Biochemist: The target is a glutaredoxin family protein from Gammaproteobacteria, or possibly one domain of it: MKSTTPILTFYHRENCHLCEDMWRHLRELQTGRDFDFELVRVDVDSDNVLQQRFGTLVPVLLGDDRVICNYYLDPEALERYLTGVV

The starting antibody Fv is: VH: QVQLQQSGPEVVKPGASVKMSCKASGYIFLAGELHWVRQKPGQGLDWIGYIYPAVGTADYDEKFKGKATLTSDTSTSTAYMELSSLRSEDTAVYYCARGPLGSSGGSGLLYWGQGTLVTVSS VL: DIVMTQSPDSLAVSLGERVTMNCKSSQSIFFRLFKIYGLAWYQQKPGQSPKLLIYWASTRESGVPDRFSGSGSGTDFTLTISSVQAEDVAVYYCQQSAYGTTFGGGTKLEIK

This is the structural model for those sequences.
Amino acid sequence: MKSTTPILTFYHRENCHLCEDMWRHLRELQTGRDFDFELVRVDVDSDNVLQQRFGTLVPVLLGDDRVICNYYLDPEALERYLTGVV
Amino acid sequence: QVQLQQSGPEVVKPGASVKMSCKASGYIFLAGELHWVRQKPGQGLDWIGYIYPAVGTADYDEKFKGKATLTSDTSTSTAYMELSSLRSEDTAVYYCARGPLGSSGGSGLLYWGQGTLVTVSS
Amino acid sequence: DIVMTQSPDSLAVSLGERVTMNCKSSQSIFFRLFKIYGLAWYQQKPGQSPKLLIYWASTRESGVPDRFSGSGSGTDFTLTISSVQAEDVAVYYCQQSAYGTTFGGGTKLEIK
């Protein structure tokens, strides 16, 4: 059995101060941490379905189909996700 | 100023269900989790579960699965808890609580409602 | 399941005394991303909702008097009141957030 590197999807939009803050913190965690994860950034305004789903919630951080946090980074929630604690 | 205003006391018979509310104000309702905690008379704090209103997902302590159901209405910034099949040992004060906005640790429940007393008597 | 054990169950002290109370988790509650412990302390006075005192084991919440401090690491944590005041009569709870949410059983503080 092999674990794969988790992929976190970051939903955001242009001109979003909270989005810029969360992205910066995520990148800092990615470079300086013991945990491996990949980040994919998606602009919610690129797709009407995404805009309807997440448009008022951005920034939103997902792992697979599970929302980890929105608006503000929650390091406890992120670590619980990365370690598989349910 | 953040406030969590809970619904008033309930007196019900064994076997009934009750649905209580927790209305948030002064807080971005869609930011983070809202927790529910039970305190039986003269006893300690017992975590029930949380709801994440932004997506409507909930998680429960194992002993409350099937007993408690957590929902929310984002248009009114209100969370709800329904307790089913009530027994006398479910008599307690039920609190809603949340952490601070923008916390980088998600640590601690900073804001608490005043509690809803549920009395189950025959 | 994680168990949070507080001791003692109750204690009585004189005004101005230093008080310590303990909280032990059955497993580590350390978060590696921010290097913090998922451990909080609450004060609950009779007839009131709990009040957050300490989070991340040692960080005092805004507005909490300096006489309250938290410490500890690994699985062993301590709440200290450096000089007990009359208004500190309460039950004190610890709470872990690493594996869901679990409260300790509480420590009741009285003034003798």

Where do they meet?

Structural biologist: Along the target's strand residues V67, C69 and N70, loop residues including F35, Y71 and Y72, and the helix around E76, E79 and R80. Every structure and binding effect here is computed, not measured. Antibody residues are marked heavy or light and numbered sequentially along each chain; all others are the target's.

Biochemist: Is predicted binding stronger or weaker with heavy G105Y/light F31Y?

Structural biologist: Weaker. Heavy Y105 in CDR-H3 packs on P75, which glycine only grazed. Light Y31 in CDR-L1 keeps phenylalanine's packing on E76 and E79 and adds a hydrogen bond to R80. These gains don't explain the loss.

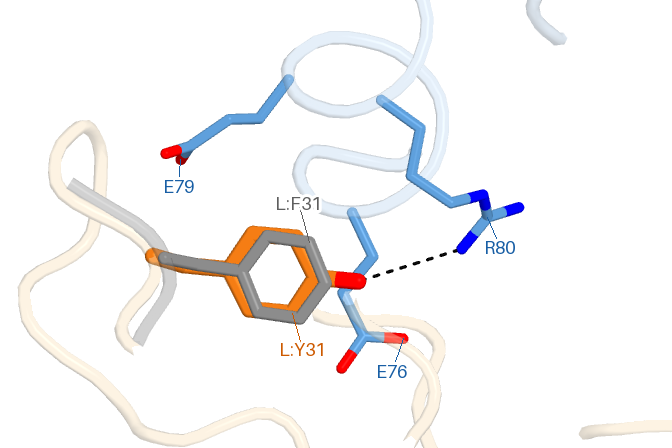
Light F31Y beside E76, E79 and R80, with the old side chain gray, the new one orange and target residues blue. Throughout, dashed lines are the polar contacts of just the one model drawn; the text follows the consensus of the predictions, so the two can differ.

Biochemist: What happens with heavy S103E/light F31P?

Structural biologist: Predicted binding stays about level. Light P31 gives up nearly all the ring's packing, while heavy E103 gains contact with Y72. The two may offset each other.

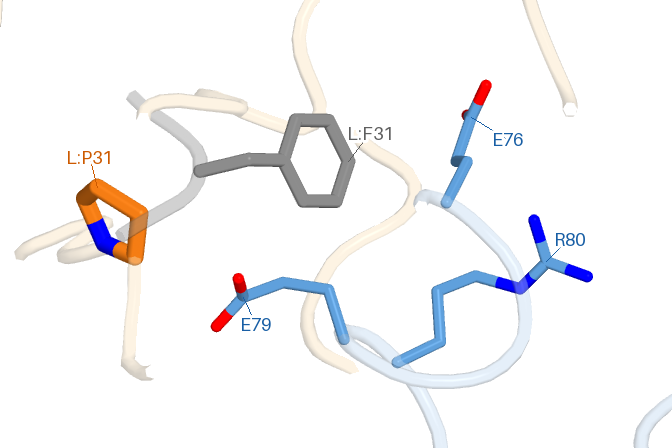
Light F31P with target E76, E79 and R80.

Biochemist: How does light F31N stack up against the baseline?

Structural biologist: Behind it, as predicted binding goes. Asparagine hydrogen-bonds to E79 and the P75 backbone but loses the packing on E76. Polar bonds, which compete with water, may be a poor trade for the ring's broad surface.

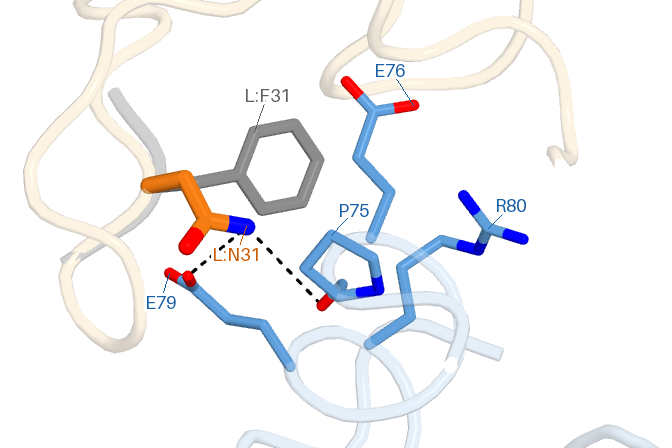
Light F31N with target P75, E76, E79 and R80.

Biochemist: Suppose we introduce heavy Y52S/light F31W.

Structural biologist: Binding is expected to weaken greatly, and no reliable pose emerges. Heavy Y52 in CDR-H2 lay against V67, C69 and N70, hydrogen-bonding to N70. Serine may be too short, or tryptophan too bulky at light 31.

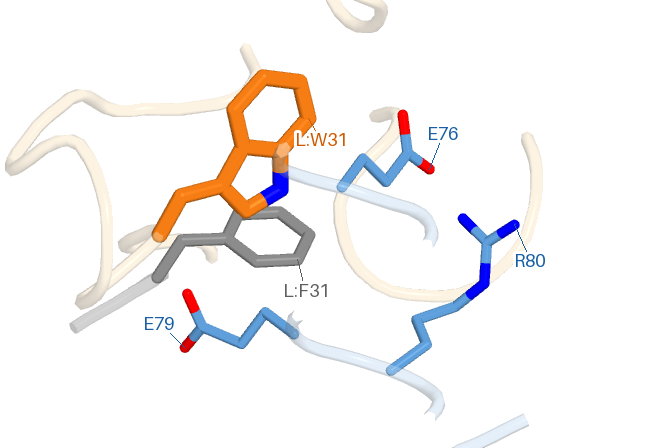
Light F31W with target E76, E79 and R80.

Biochemist: Does heavy S103P/light E61A improve binding?

Structural biologist: Yes, predicted binding rises, making this the baseline. Heavy P103 packs on Y72, where serine only brushed L73, and light W56 gains a hydrogen bond to E76. Light 61 has no stable contact either way. Proline may stiffen CDR-H3, and losing glutamate may help near an acidic surface, but I can't separate them.

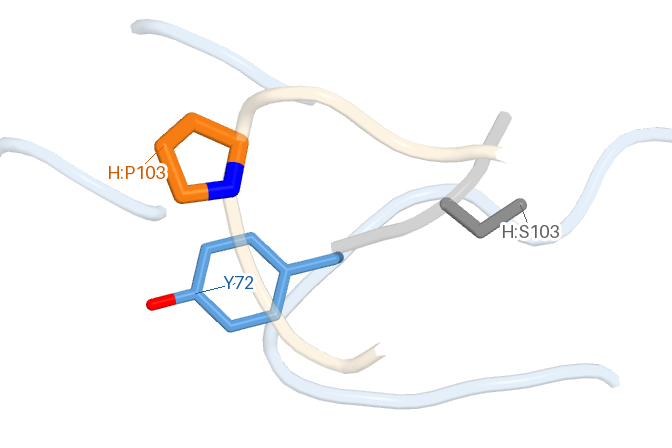
Heavy S103P near target Y72, with the old binder overlaid on the new pose.

Biochemist: Does heavy I28Q/heavy Y50L retain less affinity?

Structural biologist: Yes, less is predicted. Heavy Q28 in CDR-H1 gains packing on Y71, and heavy 50 makes no lasting contact before or after. But heavy Y52 loses its hydrogen bonds to N70, and heavy E33 approaches the like-charged D74, either of which could cost binding.

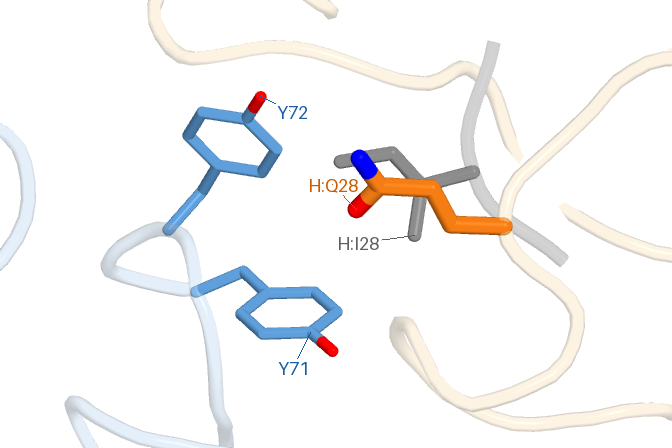
Heavy I28Q with target Y71 and Y72.

Biochemist: Stronger or weaker with light L33F/light A98Y?

Structural biologist: Stronger in the prediction, so both enter the baseline. Light 33 trades L29 and L78 for E79, L82 and T83, keeping F35. In CDR-L3, light Y98 packs on V85 and its backbone hydrogen-bonds to R80, both of which alanine hardly reached. This pair alone can't show which mutation helps.

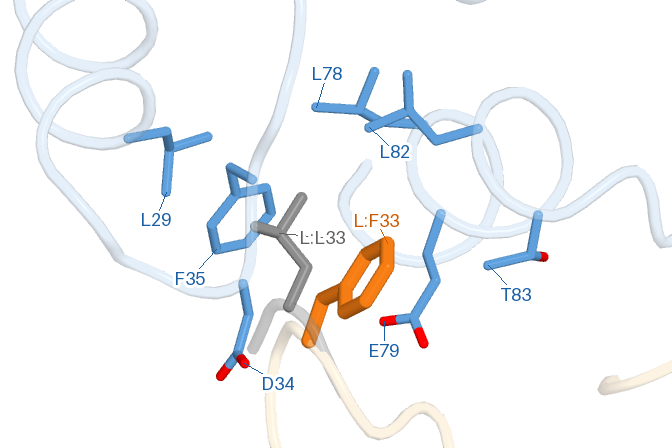
Light L33F with target L29, F35, L78, E79, L82 and T83.

Biochemist: What does light F31T/light R32Q do?

Structural biologist: Predicted binding deteriorates sharply. Light F31 spanned E76, E79 and R80, whereas threonine reaches only E79. Light Q32 keeps the backbone bond to E79 but removes a positive charge near acidic residues. Light Y98 also loses its bond to R80.

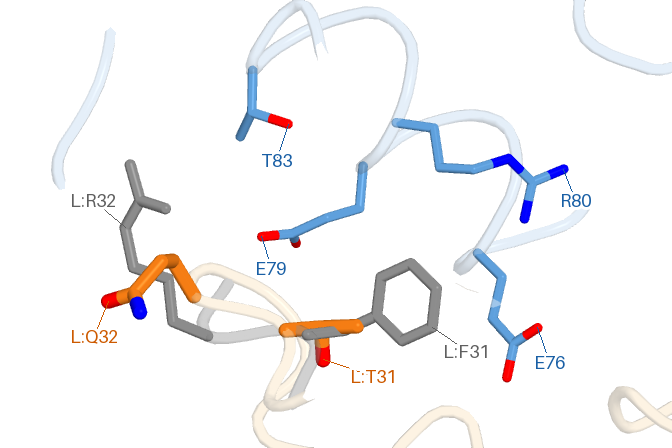
Light F31T/light R32Q with target E76, E79, R80 and T83.

Biochemist: Where does light F31I/light S97M stand?

Structural biologist: Far behind the baseline in predicted binding, without a trustworthy pose. Light S97 hydrogen-bonded to E76 and, through its backbone, R80. Methionine lacks the hydroxyl and isoleucine lacks the flat ring, so both may disturb the hold on this helix.

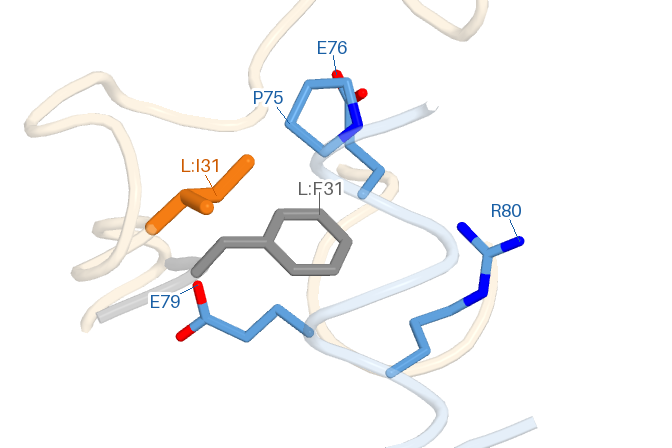
Light F31I with target P75, E76, E79 and R80.

Biochemist: Suppose the binder carries heavy Y52W/heavy L101A.

Structural biologist: Little change is predicted, so the baseline stays. Heavy W52 keeps V67, adds I68 and C69, and retains a hydrogen bond to N70, though not to its backbone. Heavy A101 packs on Y72, which leucine only skimmed. Another large aromatic seems acceptable along this strand.

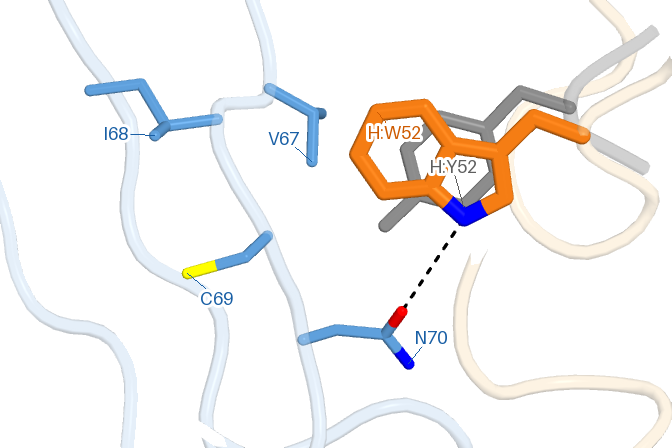
Heavy Y52W with target V67, I68, C69 and N70.

Biochemist: Does light F33L make it bind better?

Structural biologist: Yes, predicted binding goes up, and this becomes the baseline. Leucine keeps F35, E79, L82 and T83 and adds D34, perhaps fitting more easily than a rigid ring. Since this undoes light L33F, the earlier gain points to light A98Y.

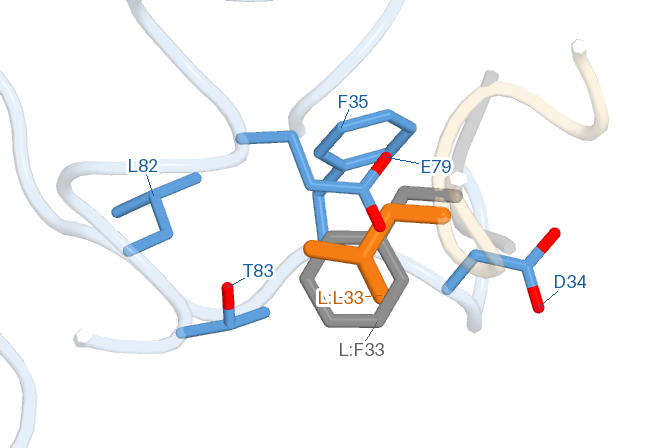
Light F33L with target D34, F35, E79, L82 and T83.

Biochemist: Does light F31Y/light L33I give up affinity?

Structural biologist: Yes, a great deal in the prediction. Light Y31 adds hydrogen bonds to E76 and R80, but light I33 loses D34 and T83. The salt bridge from light K35 to D34 disappears, as does light Y98's bond to R80.

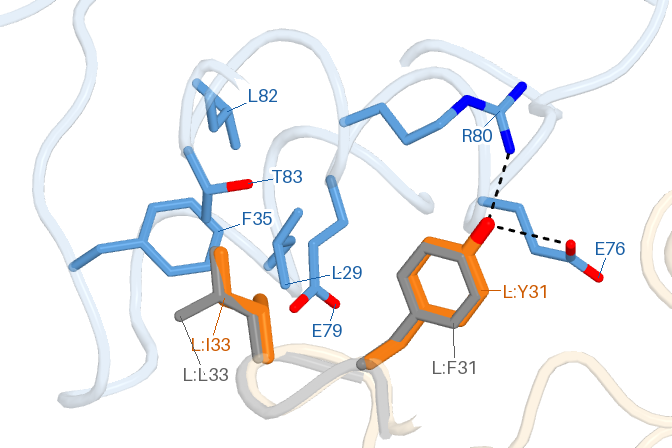
Light F31Y/light L33I with target F35, E76, E79, R80, L82 and T83.

Biochemist: Is light F31G/light L33F stronger or weaker?

Structural biologist: Weaker, by prediction. Glycine leaves only a glancing contact with E79, and light F33 exchanges D34 and T83 for V86. Light S97 and light Y98 both lose their backbone bonds to R80, suggesting the neighboring loop is unsettled too.

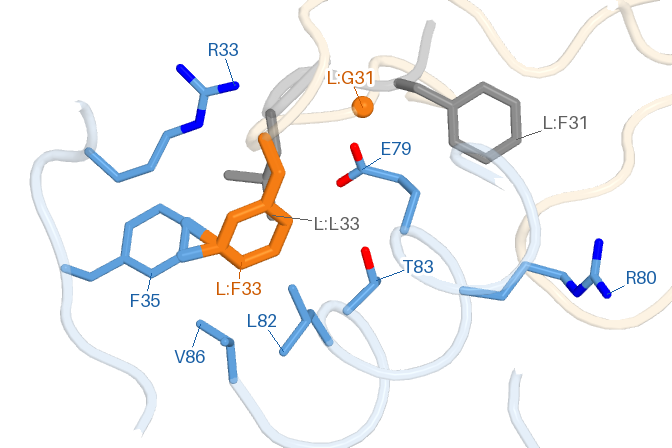
Light F31G/light L33F with target F35, E79, R80, L82, T83 and V86.

Biochemist: What happens with light L33I/light Y99F?

Structural biologist: Predicted binding declines. Light F99 packs on V85 and V86 just as tyrosine did. Isoleucine again loses D34 and T83, and light K35's salt bridge goes too. I suspect branching next to the backbone fits poorly here, though isoleucine is never tried alone.

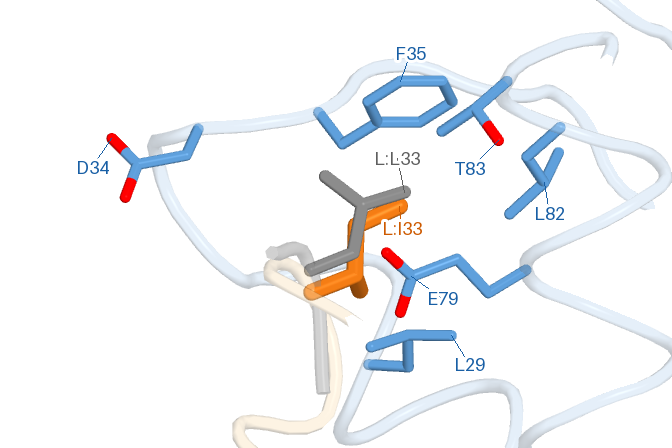
Light L33I with target D34, F35, E79, L82 and T83.

Biochemist: How does heavy G102S/light I36K compare?

Structural biologist: It trails the baseline in predicted binding. Heavy S102 settles against Y72, which glycine hardly met, but light K36 loses isoleucine's faint contact with P75 and E76. Light L33 slips from L82 and T83 toward L78, so CDR-L1 may be displaced.

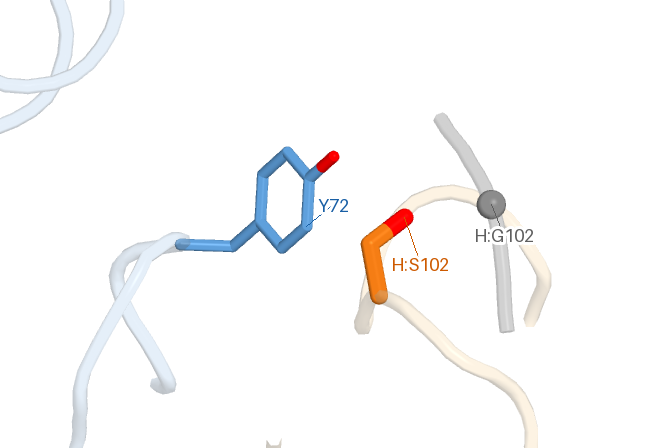
Heavy G102S near target Y72, with the old binder overlaid on the new pose.

Biochemist: Suppose we make heavy G32L/light F31Y.

Structural biologist: Binding is expected to fall steeply. Heavy L32 loses glycine's slight contact with N70, heavy L30 loses its backbone bond there, and light L33 leaves L82 and T83. Leucine may crowd CDR-H1. Light Y31 again adds a hydrogen bond to R80, yet every variant carrying it falls behind, always alongside another mutation.

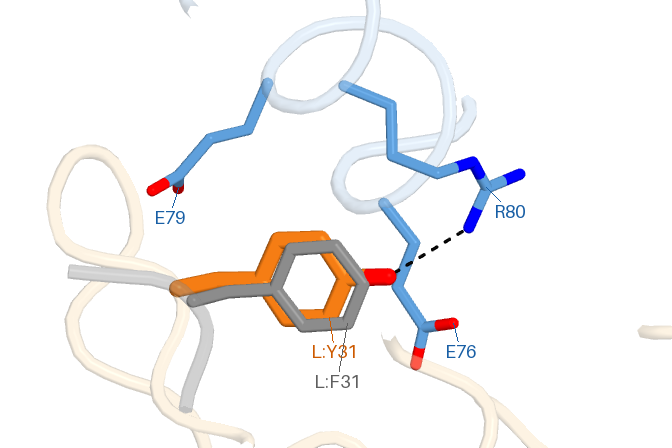
Light F31Y with target E76, E79 and R80.

Biochemist: Which design is best overall?

Structural biologist: The one carrying heavy S103P/light E61A/light A98Y, with a confidently modelled interface and predicted binding far better than the start: VH: QVQLQQSGPEVVKPGASVKMSCKASGYIFLAGELHWVRQKPGQGLDWIGYIYPAVGTADYDEKFKGKATLTSDTSTSTAYMELSSLRSEDTAVYYCARGPLGPSGGSGLLYWGQGTLVTVSS VL: DIVMTQSPDSLAVSLGERVTMNCKSSQSIFFRLFKIYGLAWYQQKPGQSPKLLIYWASTRASGVPDRFSGSGSGTDFTLTISSVQAEDVAVYYCQQSYYGTTFGGGTKLEIK

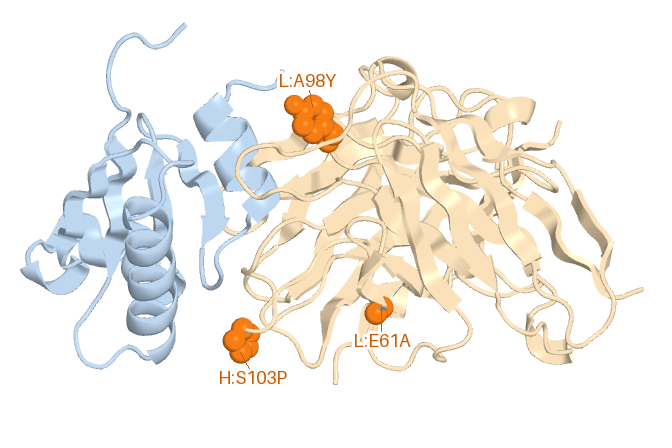
The final complex, target pale blue and binder pale orange, with side chains that differ from the start as orange spheres.

Biochemist: So what does this target want?

Structural biologist: The predictions favor a hydrophobic CDR-L1: phenylalanine at light 31 across E76, E79 and R80, leucine at light 33 against F35, L82 and T83, and light F34 against L29, P75 and L78. The backbone of light 32 to 34 hydrogen-bonds to E79, while light K35 pairs with D34. In CDR-L3, they favor light S97 bonding to E76 and R80, and tyrosines at light 98 and 99 covering V85.

Along the strand, they favor a hydrogen-bonding aromatic at heavy 52, with heavy L30's backbone also holding N70. Heavy P103 and light A61 are supported only as a pair.

They argue against phenylalanine at light 33, and less directly against isoleucine there, bulk at heavy 32 or a small residue at heavy 52. No replacement of light F31 comes out ahead, and extra hydrogen bonds seem a poor bargain when existing packing is lost.